# Antibody mutations at the interface with a DUF6193 protein

The target is a DUF6193 family natural product biosynthesis protein from Streptomycetaceae.

Target sequence: MTIDGMDGERDREWRAALGAWRPPHKAGDWASPAMWRLLQLAVDEPVLRALFPWTSMNELHVSTTGDFRDYRSESFPAISASASGFVVMAHPWGLEHVVLETSDPVAALACMVRLMEDRLPAP

Starting antibody Fv, numbered sequentially along each chain: VH: EVQLVESGAEVKKPGASVKVSCKASGYTFTRYPITWVRQAPGQGLEWMGWIRAYFGLFNYAQRLQGRVTMTTDTSTSTAYMELRSLRSDDTAVYYCARVAYDDDVPPNIYFDPWGQGTLVTVSS VL: DIQMTQSPSSLSASVGDRVTITCRASQSIYPGLNWYQQKPGKAPKLLISAATSLQSGVPSRFSGSGSGTDFTLTISSLQPDDFATYYCQQTMTEDFTFGQGTKLEIK

A model of the two together, with the target as the first chain:
């Protein structure tokens, strides 16, 4: 996989994630509006933009690969979003290991990025 | 062994309600969501919703909004699905399933295991 | 909502045949595509997660492939135990949409 090929795949995956959560949302859906707000900010976050997003349930995840056949558990942080706010977890599906609870998606993303800097290769 | 055991079959009249239980064993109940899927006779699988016992989060299929309530009782490791204002086209087998994942395989979620299914018949 | 369309809706095949069932998403999905097998009167059983990862205990004649919008389940040599209905499922969004199913019958 080349760096140029990864850039095209990354752009495609960010467009797909945004499309999957794009309004309109059904009445009583209190997770999708929060996921949409989070994704609109995440796509502009430089550290996250350089990675491949994926979503499952009401959680935003990232990976170093867009081909999940190559996926390794990277133990990256994830964010669960709902009308109750944003929960930054130390790892995917990690509600038993919460790092931050906040109503502010910017704060949640900043926390996620900080945790990721410990897990990405040093320059 | 991880198991989900559902309550027995029900026969209901239109306008009534039904509440199906799903008792979990063999794993930490609050770590994984429970989802509900129904299947009308001879038809495909229709996702109904999920509930996460931790934080009390849930989401329901749009077609069922206003008629369905999903709850859990963590002290008995039991999930419940209640469907109100029943109609004849609600006749189906109702499955619960655990929403699970595998930490050392590609990051995906899936439904495993499933309950044995609960037949709900709605007839006048 | 992400719509999942399976093809064909049904097919007849003989023991020993190679069978291909396809699933198309209305938009690109990843990694969330699963395949389930269901026999009459039984709950669905997970065969493949993440498009290609074979579940433990599932025979190696089953394989999954694809990415983006187009995904394929292949059974390389049908056995009598494989006659069932097969469903794909996306898990990218919280509504977990299933395909409409493919009924595989003995010819």
């Amino acid at each position: 996989m080349t760096i140029d090929g990864m850039d095209g795949e990354r752009d495609r995956e960010w467009r797909a994630a945004l499309g999957a959560w794009r309004p309109p949302h059904k009445a009583g859906d209190w997770a999708s509006p929060a996921m949409w707000r989070l994704l609109q900010l995440a796509v502009d976050e430089p550290v996250l933009r350089a990675l491949f997003p994926w979503t499952s349930m009401n959680e935003l995840h990232v990976s170093t690969t867009g081909d999940f056949r190559d996926y390794r558990s990277e133990s990256f942080p994830a964010i669960s979003a709902s009308a109750s706010g944003f929960v930054v977890m130390a790892h995917p599906w990690g509600l038993e290991h919460v790092v931050l609870e906040t109503s502010d998606p910017v704060a949640a993303l900043a926390c996620m990025v900080r945790l990721m800097e410990d897990r990405l290769p040093a320059p | 062994e991880v198991q989900l055991v559902e309550s027995g079959a029900e026969v209901k009249k239109p306008g009534a309600s039904v509440k199906v239980s799903c008792k979990a064993s063999g794993y930490t109940f609050t770590r994984y969501p429970i989802t509900w899927v129904r299947q009308a006779p001879g038809q495909g699988l229709e996702w109904m919703g999920w509930i996460r016992a931790y934080f009390g989060l849930f989401n329901y299929a749009q077609r069922l909004q206003g008629r369905v309530t999903m709850t859990t009782d963590t002290s008995t490791s039991t999930a419940y699905m209640e469907l109100r204002s029943l109609r004849s086209d609600d006749t189906a087998v109702y499955y619960c399933a655990r929403v699970a994942y595998d930490d050392d395989v590609p990051p995906n979620i899936y439904f495993d295991p499933w309950g044995q299914g609960t037949l709900v018949t709605v007839s006048s | 909502d992400i719509q999942m369309t399976q093809s064909p809706s049904s097919l007849s095949a003989s023991v020993g045949d190679r069978v291909t069932i396809t699933c198309r998403a209305s938009q690109s999905i990843y990694p969330g595509l699963n395949w389930y097998q269901q026999k009459p009167g039984k709950a669905p059983k997970l065969l493949i997660s993440a498009a290609t990862s074979l579940q433990s205990g599932v025979p190696s004649r089953f394989s999954g492939s694809g990415s983006g919008t187009d995904f394929t389940l292949t059974i390389s040599s049908l056995q009598p135990d494989d006659f069932a209905t097969y469903y794909c499922q996306q898990t990218m969004t919280e509504d977990f949409t299933f395909g409409q199913g493919t009924k595989l019958e003995i010819k």

All structures and binding effects here are computed rather than measured, so they may be mistaken.

## Step 1: Light-chain Pro31Glu

Light-chain Pro31, in CDR-L1, rests against target Trp54. With glutamate in its place, predicted binding is weaker, and the starting design remains the parent sequence. The variant cannot be placed reliably on the target, but a flexible, charged side chain is plausibly a poor substitute for a rigid, nonpolar ring beside tryptophan.

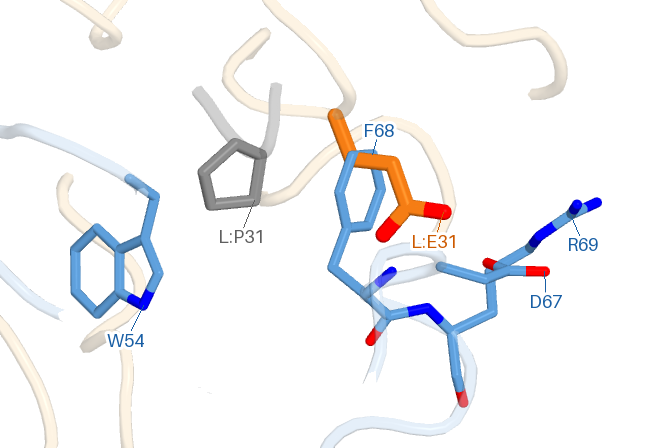
Light-chain Pro31Glu laid onto the parent's pose, with the old side chain gray, the new one orange, and target Trp54, Asp67, Phe68 and Arg69 blue. These views use one predicted model apiece and draw its polar contacts as dashes; the text counts only contacts that most of the models share.

## Step 2: Light-chain Met92Tyr

In CDR-L3, light-chain Met92 lies against target Ala16 and Ala17, while its backbone hydrogen-bonds to target Thr55. Tyrosine comes out behind in the prediction and is not kept. No dependable pose emerges for it. One possibility is that methionine bends to follow the target helix in a way that a broad ring cannot.

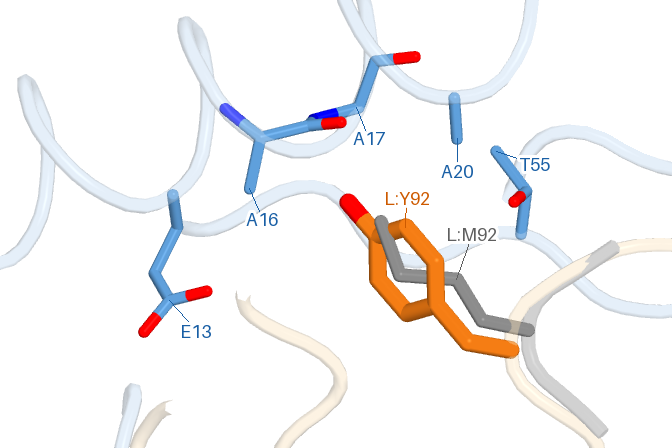
Light-chain Met92Tyr laid onto the parent's pose, near target Ala16, Ala17, Ala20 and Thr55.

## Step 3: Heavy-chain Phe58His

Heavy-chain Phe58, in CDR-H2, forms a backbone hydrogen bond to target Trp30. The modelled interaction gets weaker with histidine, so phenylalanine stays. The variant's placement is uncertain, and since histidine offers the same backbone groups, the original contact does not explain the loss.

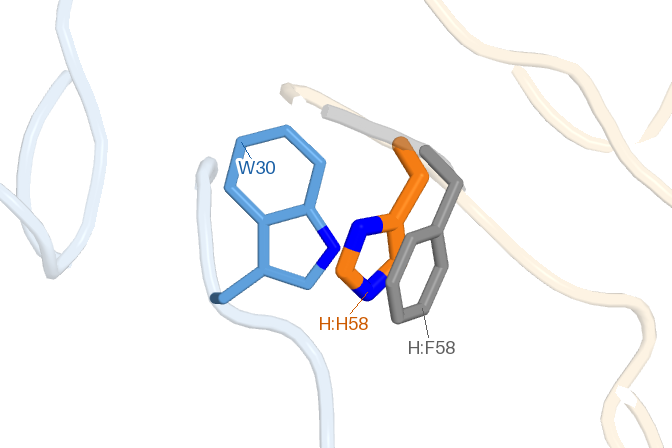
Heavy-chain Phe58His beside target Trp30.

## Step 4: Heavy-chain Ile109Val

Heavy-chain Ile109, in CDR-H3, touches target Met57 and Trp93. Computed binding goes up when it is shortened to valine, and the mutation joins the parent sequence.

The valine keeps target Trp93 but lets go of Met57. Elsewhere, heavy-chain Pro107 reaches target His61 and light-chain Asp95 forms a salt bridge with target Lys26, although some light-chain packing is lost. A smaller branched side chain may let the loops settle differently while preserving a hydrophobic contact.

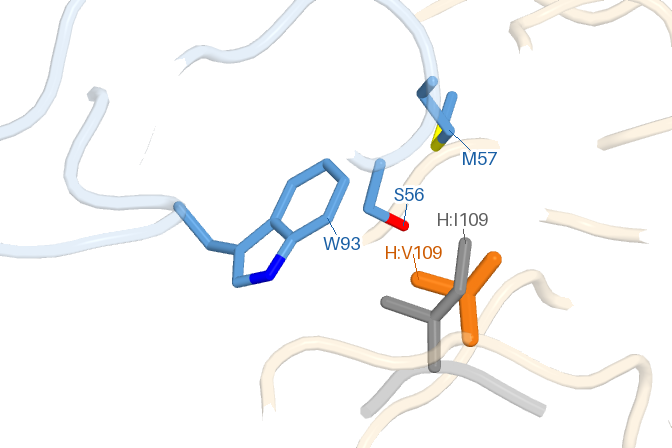
Heavy-chain Ile109Val with target Ser56, Met57 and Trp93.

## Step 5: Heavy-chain Gly56Arg

Heavy-chain Gly56, in CDR-H2, only grazes target Trp30. Arginine leaves predicted binding about the same and is not adopted. It finds no lasting partner on the target, which suggests that its long, charged side chain stays in solvent.

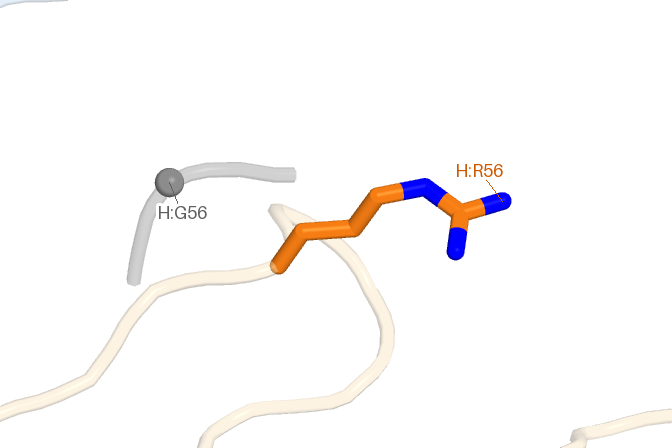
Heavy-chain Gly56Arg with the parent laid onto the new pose and no target residue near enough to draw.

## Step 6: Heavy-chain Asp103Tyr

Heavy-chain Asp103, in CDR-H3, brushes target Tyr71, Arg72 and Ser73. The tyrosine variant comes out roughly level in the prediction, so the parent sequence stands. The new ring meets target His91 and Pro92, while heavy-chain Arg52 loses target Leu95 and heavy-chain Pro107 trades target His61 for Phe68. These gains and losses may simply cancel.

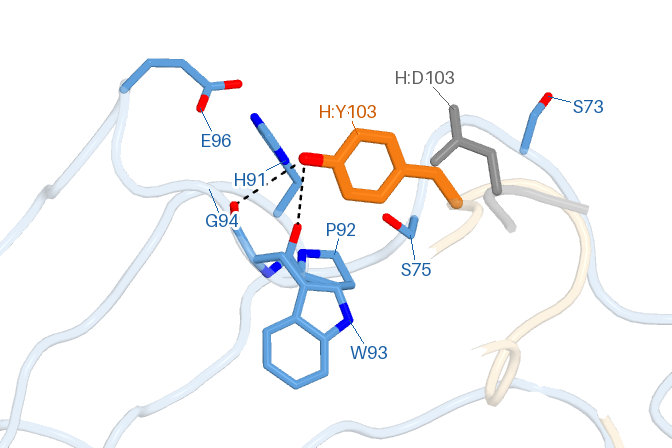
Heavy-chain Asp103Tyr near target Ser73, His91, Pro92 and Trp93.

## Step 7: Heavy-chain Pro106Ile

Further along CDR-H3, heavy-chain Pro106 sits against target Phe68 and Tyr71. Computed binding hardly moves with isoleucine, and proline is retained. The isoleucine contacts target Trp54 and Phe68, exchanging one aromatic neighbor for another. This patch seems to accept either nonpolar side chain.

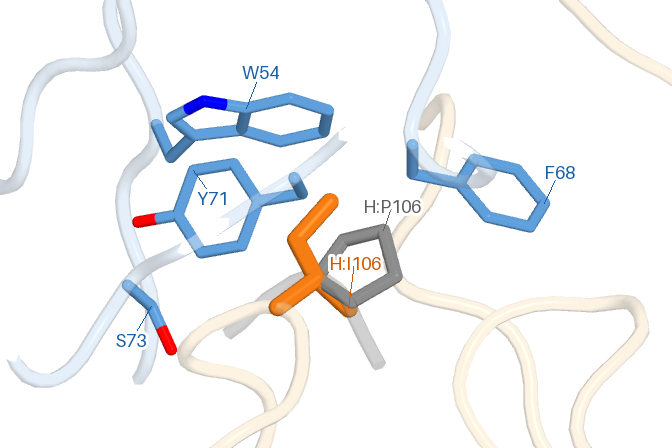
Heavy-chain Pro106Ile with target Trp54, Phe68, Tyr71 and Ser73.

## Step 8: Heavy-chain Asn108Ala

Heavy-chain Asn108, also in CDR-H3, makes no persistent contact with the target. Predicted binding is stronger with alanine, which is carried forward alongside heavy-chain Val109.

Alanine has no steady partner either, and heavy-chain Leu57 loses its contact with target Trp30, so the contacts do not account for the gain. Perhaps a small side chain helps the loop adopt a shape that suits its neighbors at the interface.

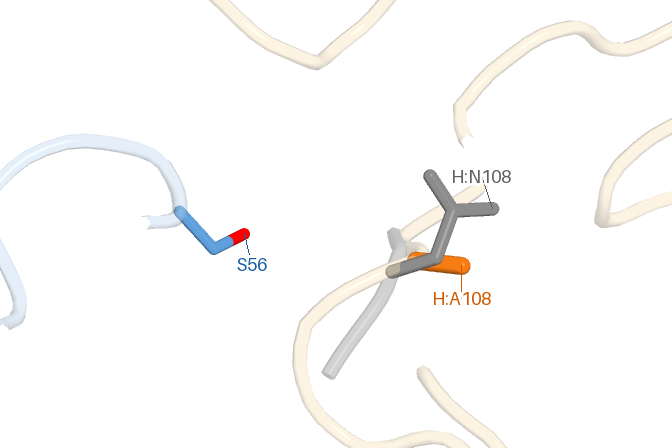
Heavy-chain Asn108Ala near target Ser56.

## Step 9: Heavy-chain Gly56Tyr

In the current parent sequence, the backbone of heavy-chain Gly56 hydrogen-bonds to target Trp30 and Ser84. With tyrosine, the modelled interaction gets much weaker, and the mutation is dropped.

Those bonds disappear, and the ring only skims target Trp30. Heavy-chain Tyr54 also loses contacts around target Val87 and Glu101 as heavy-chain Phe55 moves in. Arginine is tolerated here in an earlier parent, so size alone is an unlikely explanation. A stiff aromatic group may disturb this particular arrangement of CDR-H2.

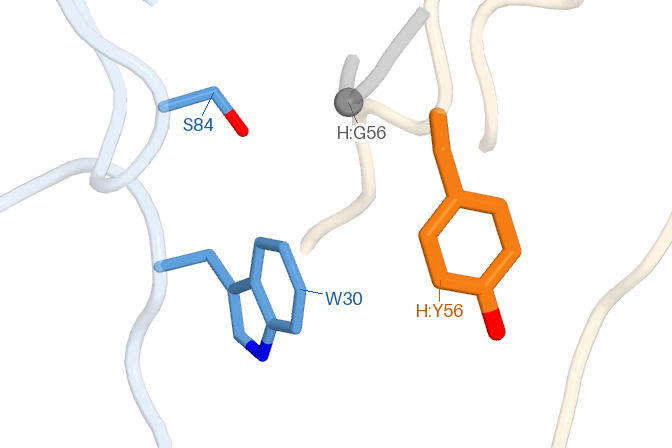
Heavy-chain Gly56Tyr with target Trp30 and Ser84.

## Step 10: Heavy-chain Tyr54Leu

Heavy-chain Tyr54, in CDR-H2, lies across target Val87, Leu95, Val98 and Glu101 and hydrogen-bonds to that glutamate. Leucine makes little difference to predicted binding and is not taken up. It touches only target Leu95, but heavy-chain Phe55 now covers target Val87, Leu95 and Val98. The neighboring ring probably compensates by keeping this hydrophobic patch buried.

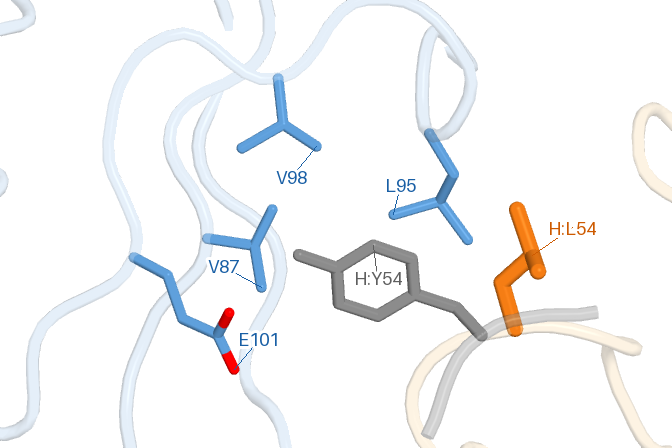
Heavy-chain Tyr54Leu with target Val87, Leu95, Val98 and Glu101.

## Step 11: Heavy-chain Tyr101Lys

In CDR-H3, heavy-chain Tyr101 leans on target Trp93. Computed binding goes down sharply with lysine, so tyrosine stays.

Lysine still reaches the tryptophan, but the salt bridge from heavy-chain Arg31 to target Glu96 is lost and CDR-H2 packing shifts. A thin, charged chain likely replaces a broad aromatic surface poorly, even when it touches the same residue.

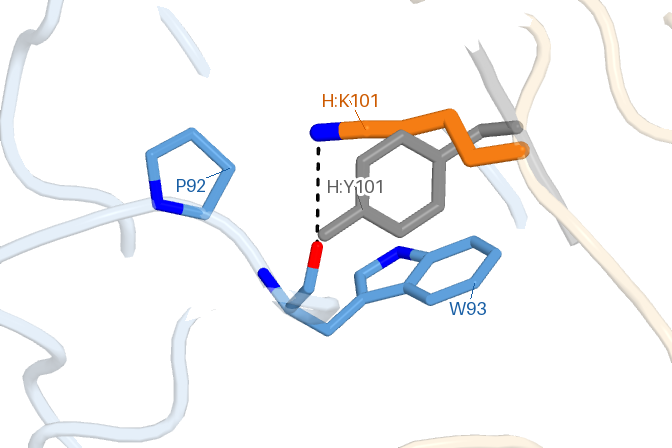
Heavy-chain Tyr101Lys beside target Pro92 and Trp93.

## Step 12: Light-chain Met92Thr

Light-chain Met92 makes only glancing contact with target Thr55 in this parent sequence. Threonine comes out behind in the prediction and is set aside. It touches the same residue just as lightly, while heavy-chain Tyr54 loses packing against target Glu101. The local contacts explain little, though the results for tyrosine and threonine together suggest a preference for a flexible, unbranched side chain.

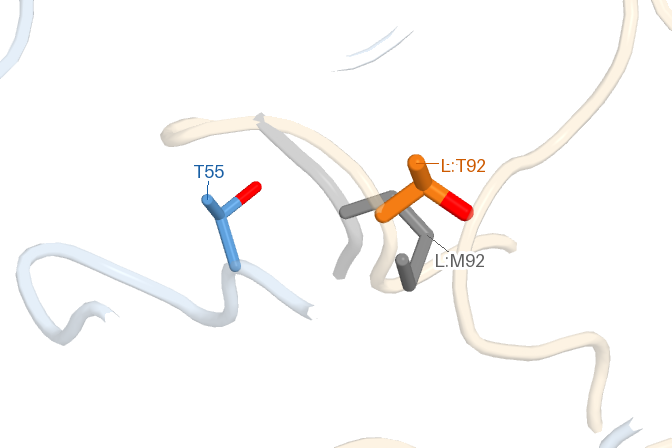
Light-chain Met92Thr beside target Thr55.

## Step 13: Heavy-chain Pro107Glu

Heavy-chain Pro107, in CDR-H3, nestles against target Trp54 and Tyr71, with a backbone hydrogen bond to target Ser56. Predicted binding is far weaker with glutamate, and the parent sequence is unchanged. There is no trustworthy pose to inspect. The mutation presumably loosens the loop and brings a charge into an aromatic site, where shedding water is costly.

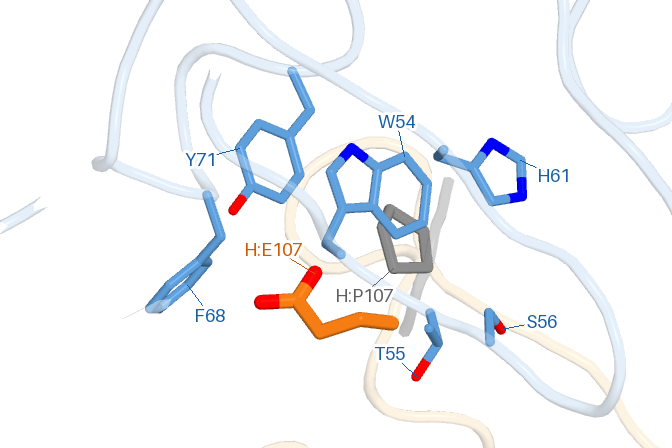
Heavy-chain Pro107Glu among target Trp54, Ser56, His61, Phe68 and Tyr71.

## Step 14: Heavy-chain Tyr54His

Heavy-chain Tyr54 still spans target Val87, Leu95, Val98 and Glu101. When histidine replaces it, the modelled interaction gets weaker, and the mutation is discarded.

Like leucine, histidine keeps only target Leu95, and heavy-chain Phe55 again moves onto the patch. Because leucine is tolerated with similar contacts, the likely drawback is histidine's greater polarity against a mostly hydrophobic surface.

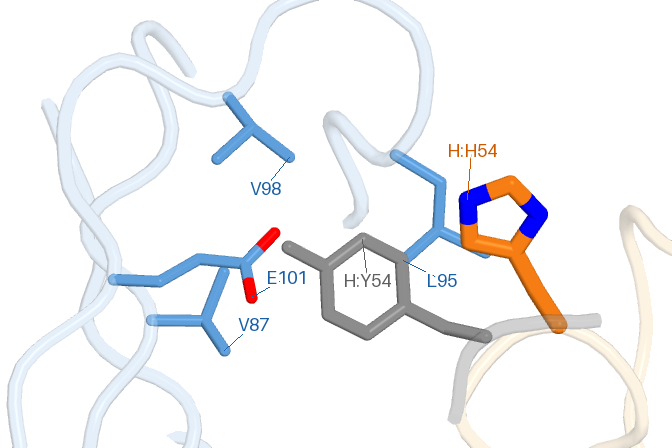
Heavy-chain Tyr54His with target Val87, Leu95, Val98 and Glu101.

## Step 15: Heavy-chain Tyr101Met

This mutation puts methionine where heavy-chain Tyr101 meets target Trp93. Computed binding goes down, and tyrosine is kept. Methionine preserves the contact, and heavy-chain Leu57 regains target Trp30. The loss is smaller than with lysine, consistent with a site that prefers an aromatic ring and tolerates a nonpolar chain better than a charged one.

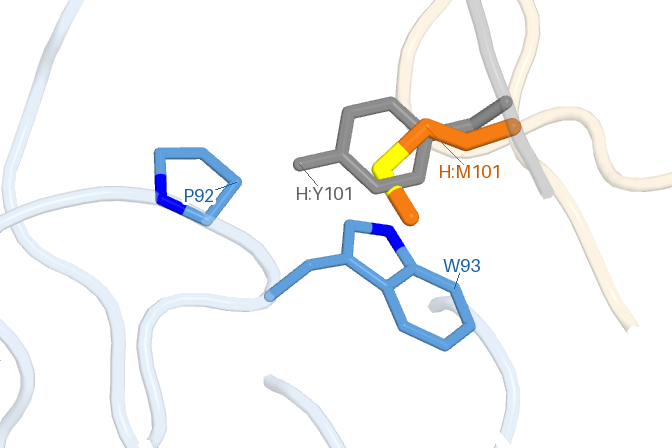
Heavy-chain Tyr101Met beside target Pro92 and Trp93.

## Step 16: Light-chain Glu94Val

Light-chain Glu94, in CDR-L3, sits near target Asp29, which is also negatively charged. Valine comes out far ahead in the prediction and enters the parent sequence.

The valine fits against target Trp21 and Asn58. CDR-H2 contacts also rearrange, with heavy-chain Arg52 gaining a hydrogen bond to target Asn58 while losing target Leu95. The mutation probably both relieves charge repulsion and adds nonpolar packing, although this step cannot separate the two effects.

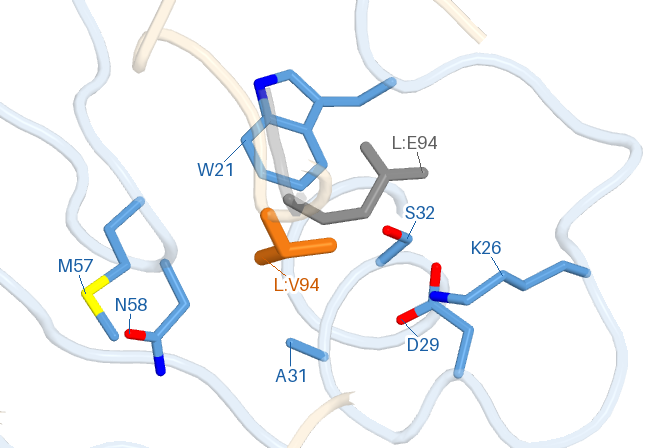
Light-chain Glu94Val among target Trp21, Asp29, Ser32, Met57 and Asn58.

## Step 17: Heavy-chain Arg52Met

Heavy-chain Arg52, in CDR-H2, lies against target Met57 and Trp93, hydrogen-bonds to target Asn58 and Ser80, and forms a salt bridge with target Glu59. Predicted binding is weaker with methionine, so arginine remains. Methionine touches only target Leu95. It can mimic arginine's nonpolar stem but lacks the charged, hydrogen-bonding tip that this site appears to need.

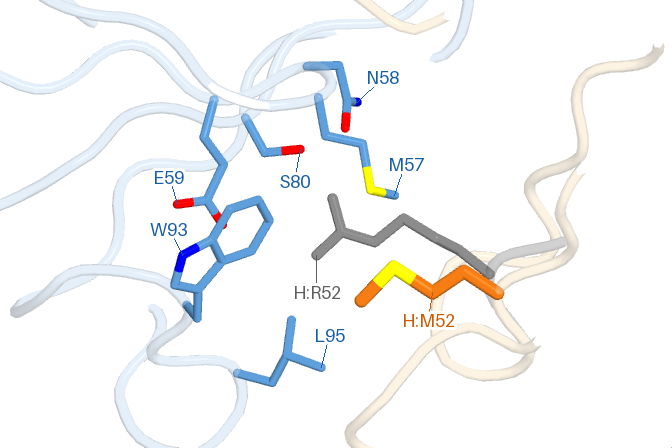
Heavy-chain Arg52Met with target Met57, Asn58, Glu59, Ser80, Trp93 and Leu95.

## The resulting design

The best design of the series carries heavy-chain Asn108Ala + Ile109Val and light-chain Glu94Val. Its predicted binding is much stronger than that of the starting design, and its interface is modelled with confidence.

Final sequence: VH: EVQLVESGAEVKKPGASVKVSCKASGYTFTRYPITWVRQAPGQGLEWMGWIRAYFGLFNYAQRLQGRVTMTTDTSTSTAYMELRSLRSDDTAVYYCARVAYDDDVPPAVYFDPWGQGTLVTVSS VL: DIQMTQSPSSLSASVGDRVTITCRASQSIYPGLNWYQQKPGKAPKLLISAATSLQSGVPSRFSGSGSGTDFTLTISSLQPDDFATYYCQQTMTVDFTFGQGTKLEIK

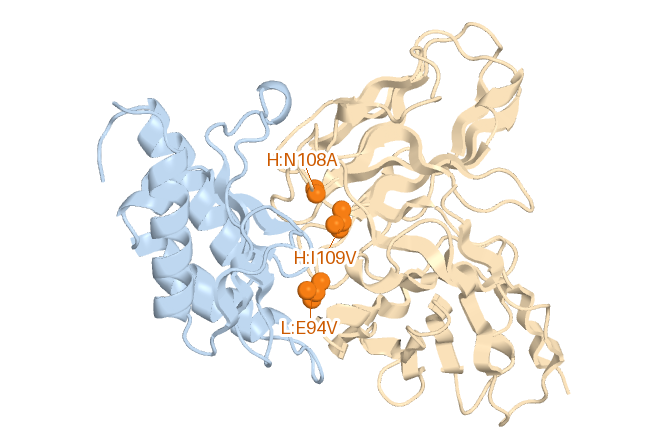
The whole final complex, with the target pale blue, the antibody pale orange, and side chains that differ from the start as orange spheres.

## What this target wants from a binder

The predictions favor nonpolar cover for the target's aromatic residues. Target Trp93 is best served by an aromatic ring at heavy-chain position 101, with a compact valine at 109 and an alanine next to it at 108. The patch formed by target Trp54, Phe68 and Tyr71 suits heavy-chain Pro107 and light-chain Pro31, while heavy-chain position 106 accepts proline or isoleucine. Near target Trp21, light-chain position 94 does best with a small hydrophobic side chain, and methionine is preferred at light-chain position 92.

In the final model, target Met57 is surrounded by heavy-chain Pro33, Trp50 and Arg52 and light-chain Phe96. Of these, only the arginine is varied, and the predictions favor keeping its positive charge beside target Glu59. Heavy-chain position 54 takes tyrosine or leucine against target Leu95.

The predictions argue against acidic side chains near target Asp29 or within the aromatic patch, lysine against target Trp93, histidine at heavy-chain positions 54 and 58, and tyrosine in place of heavy-chain Gly56.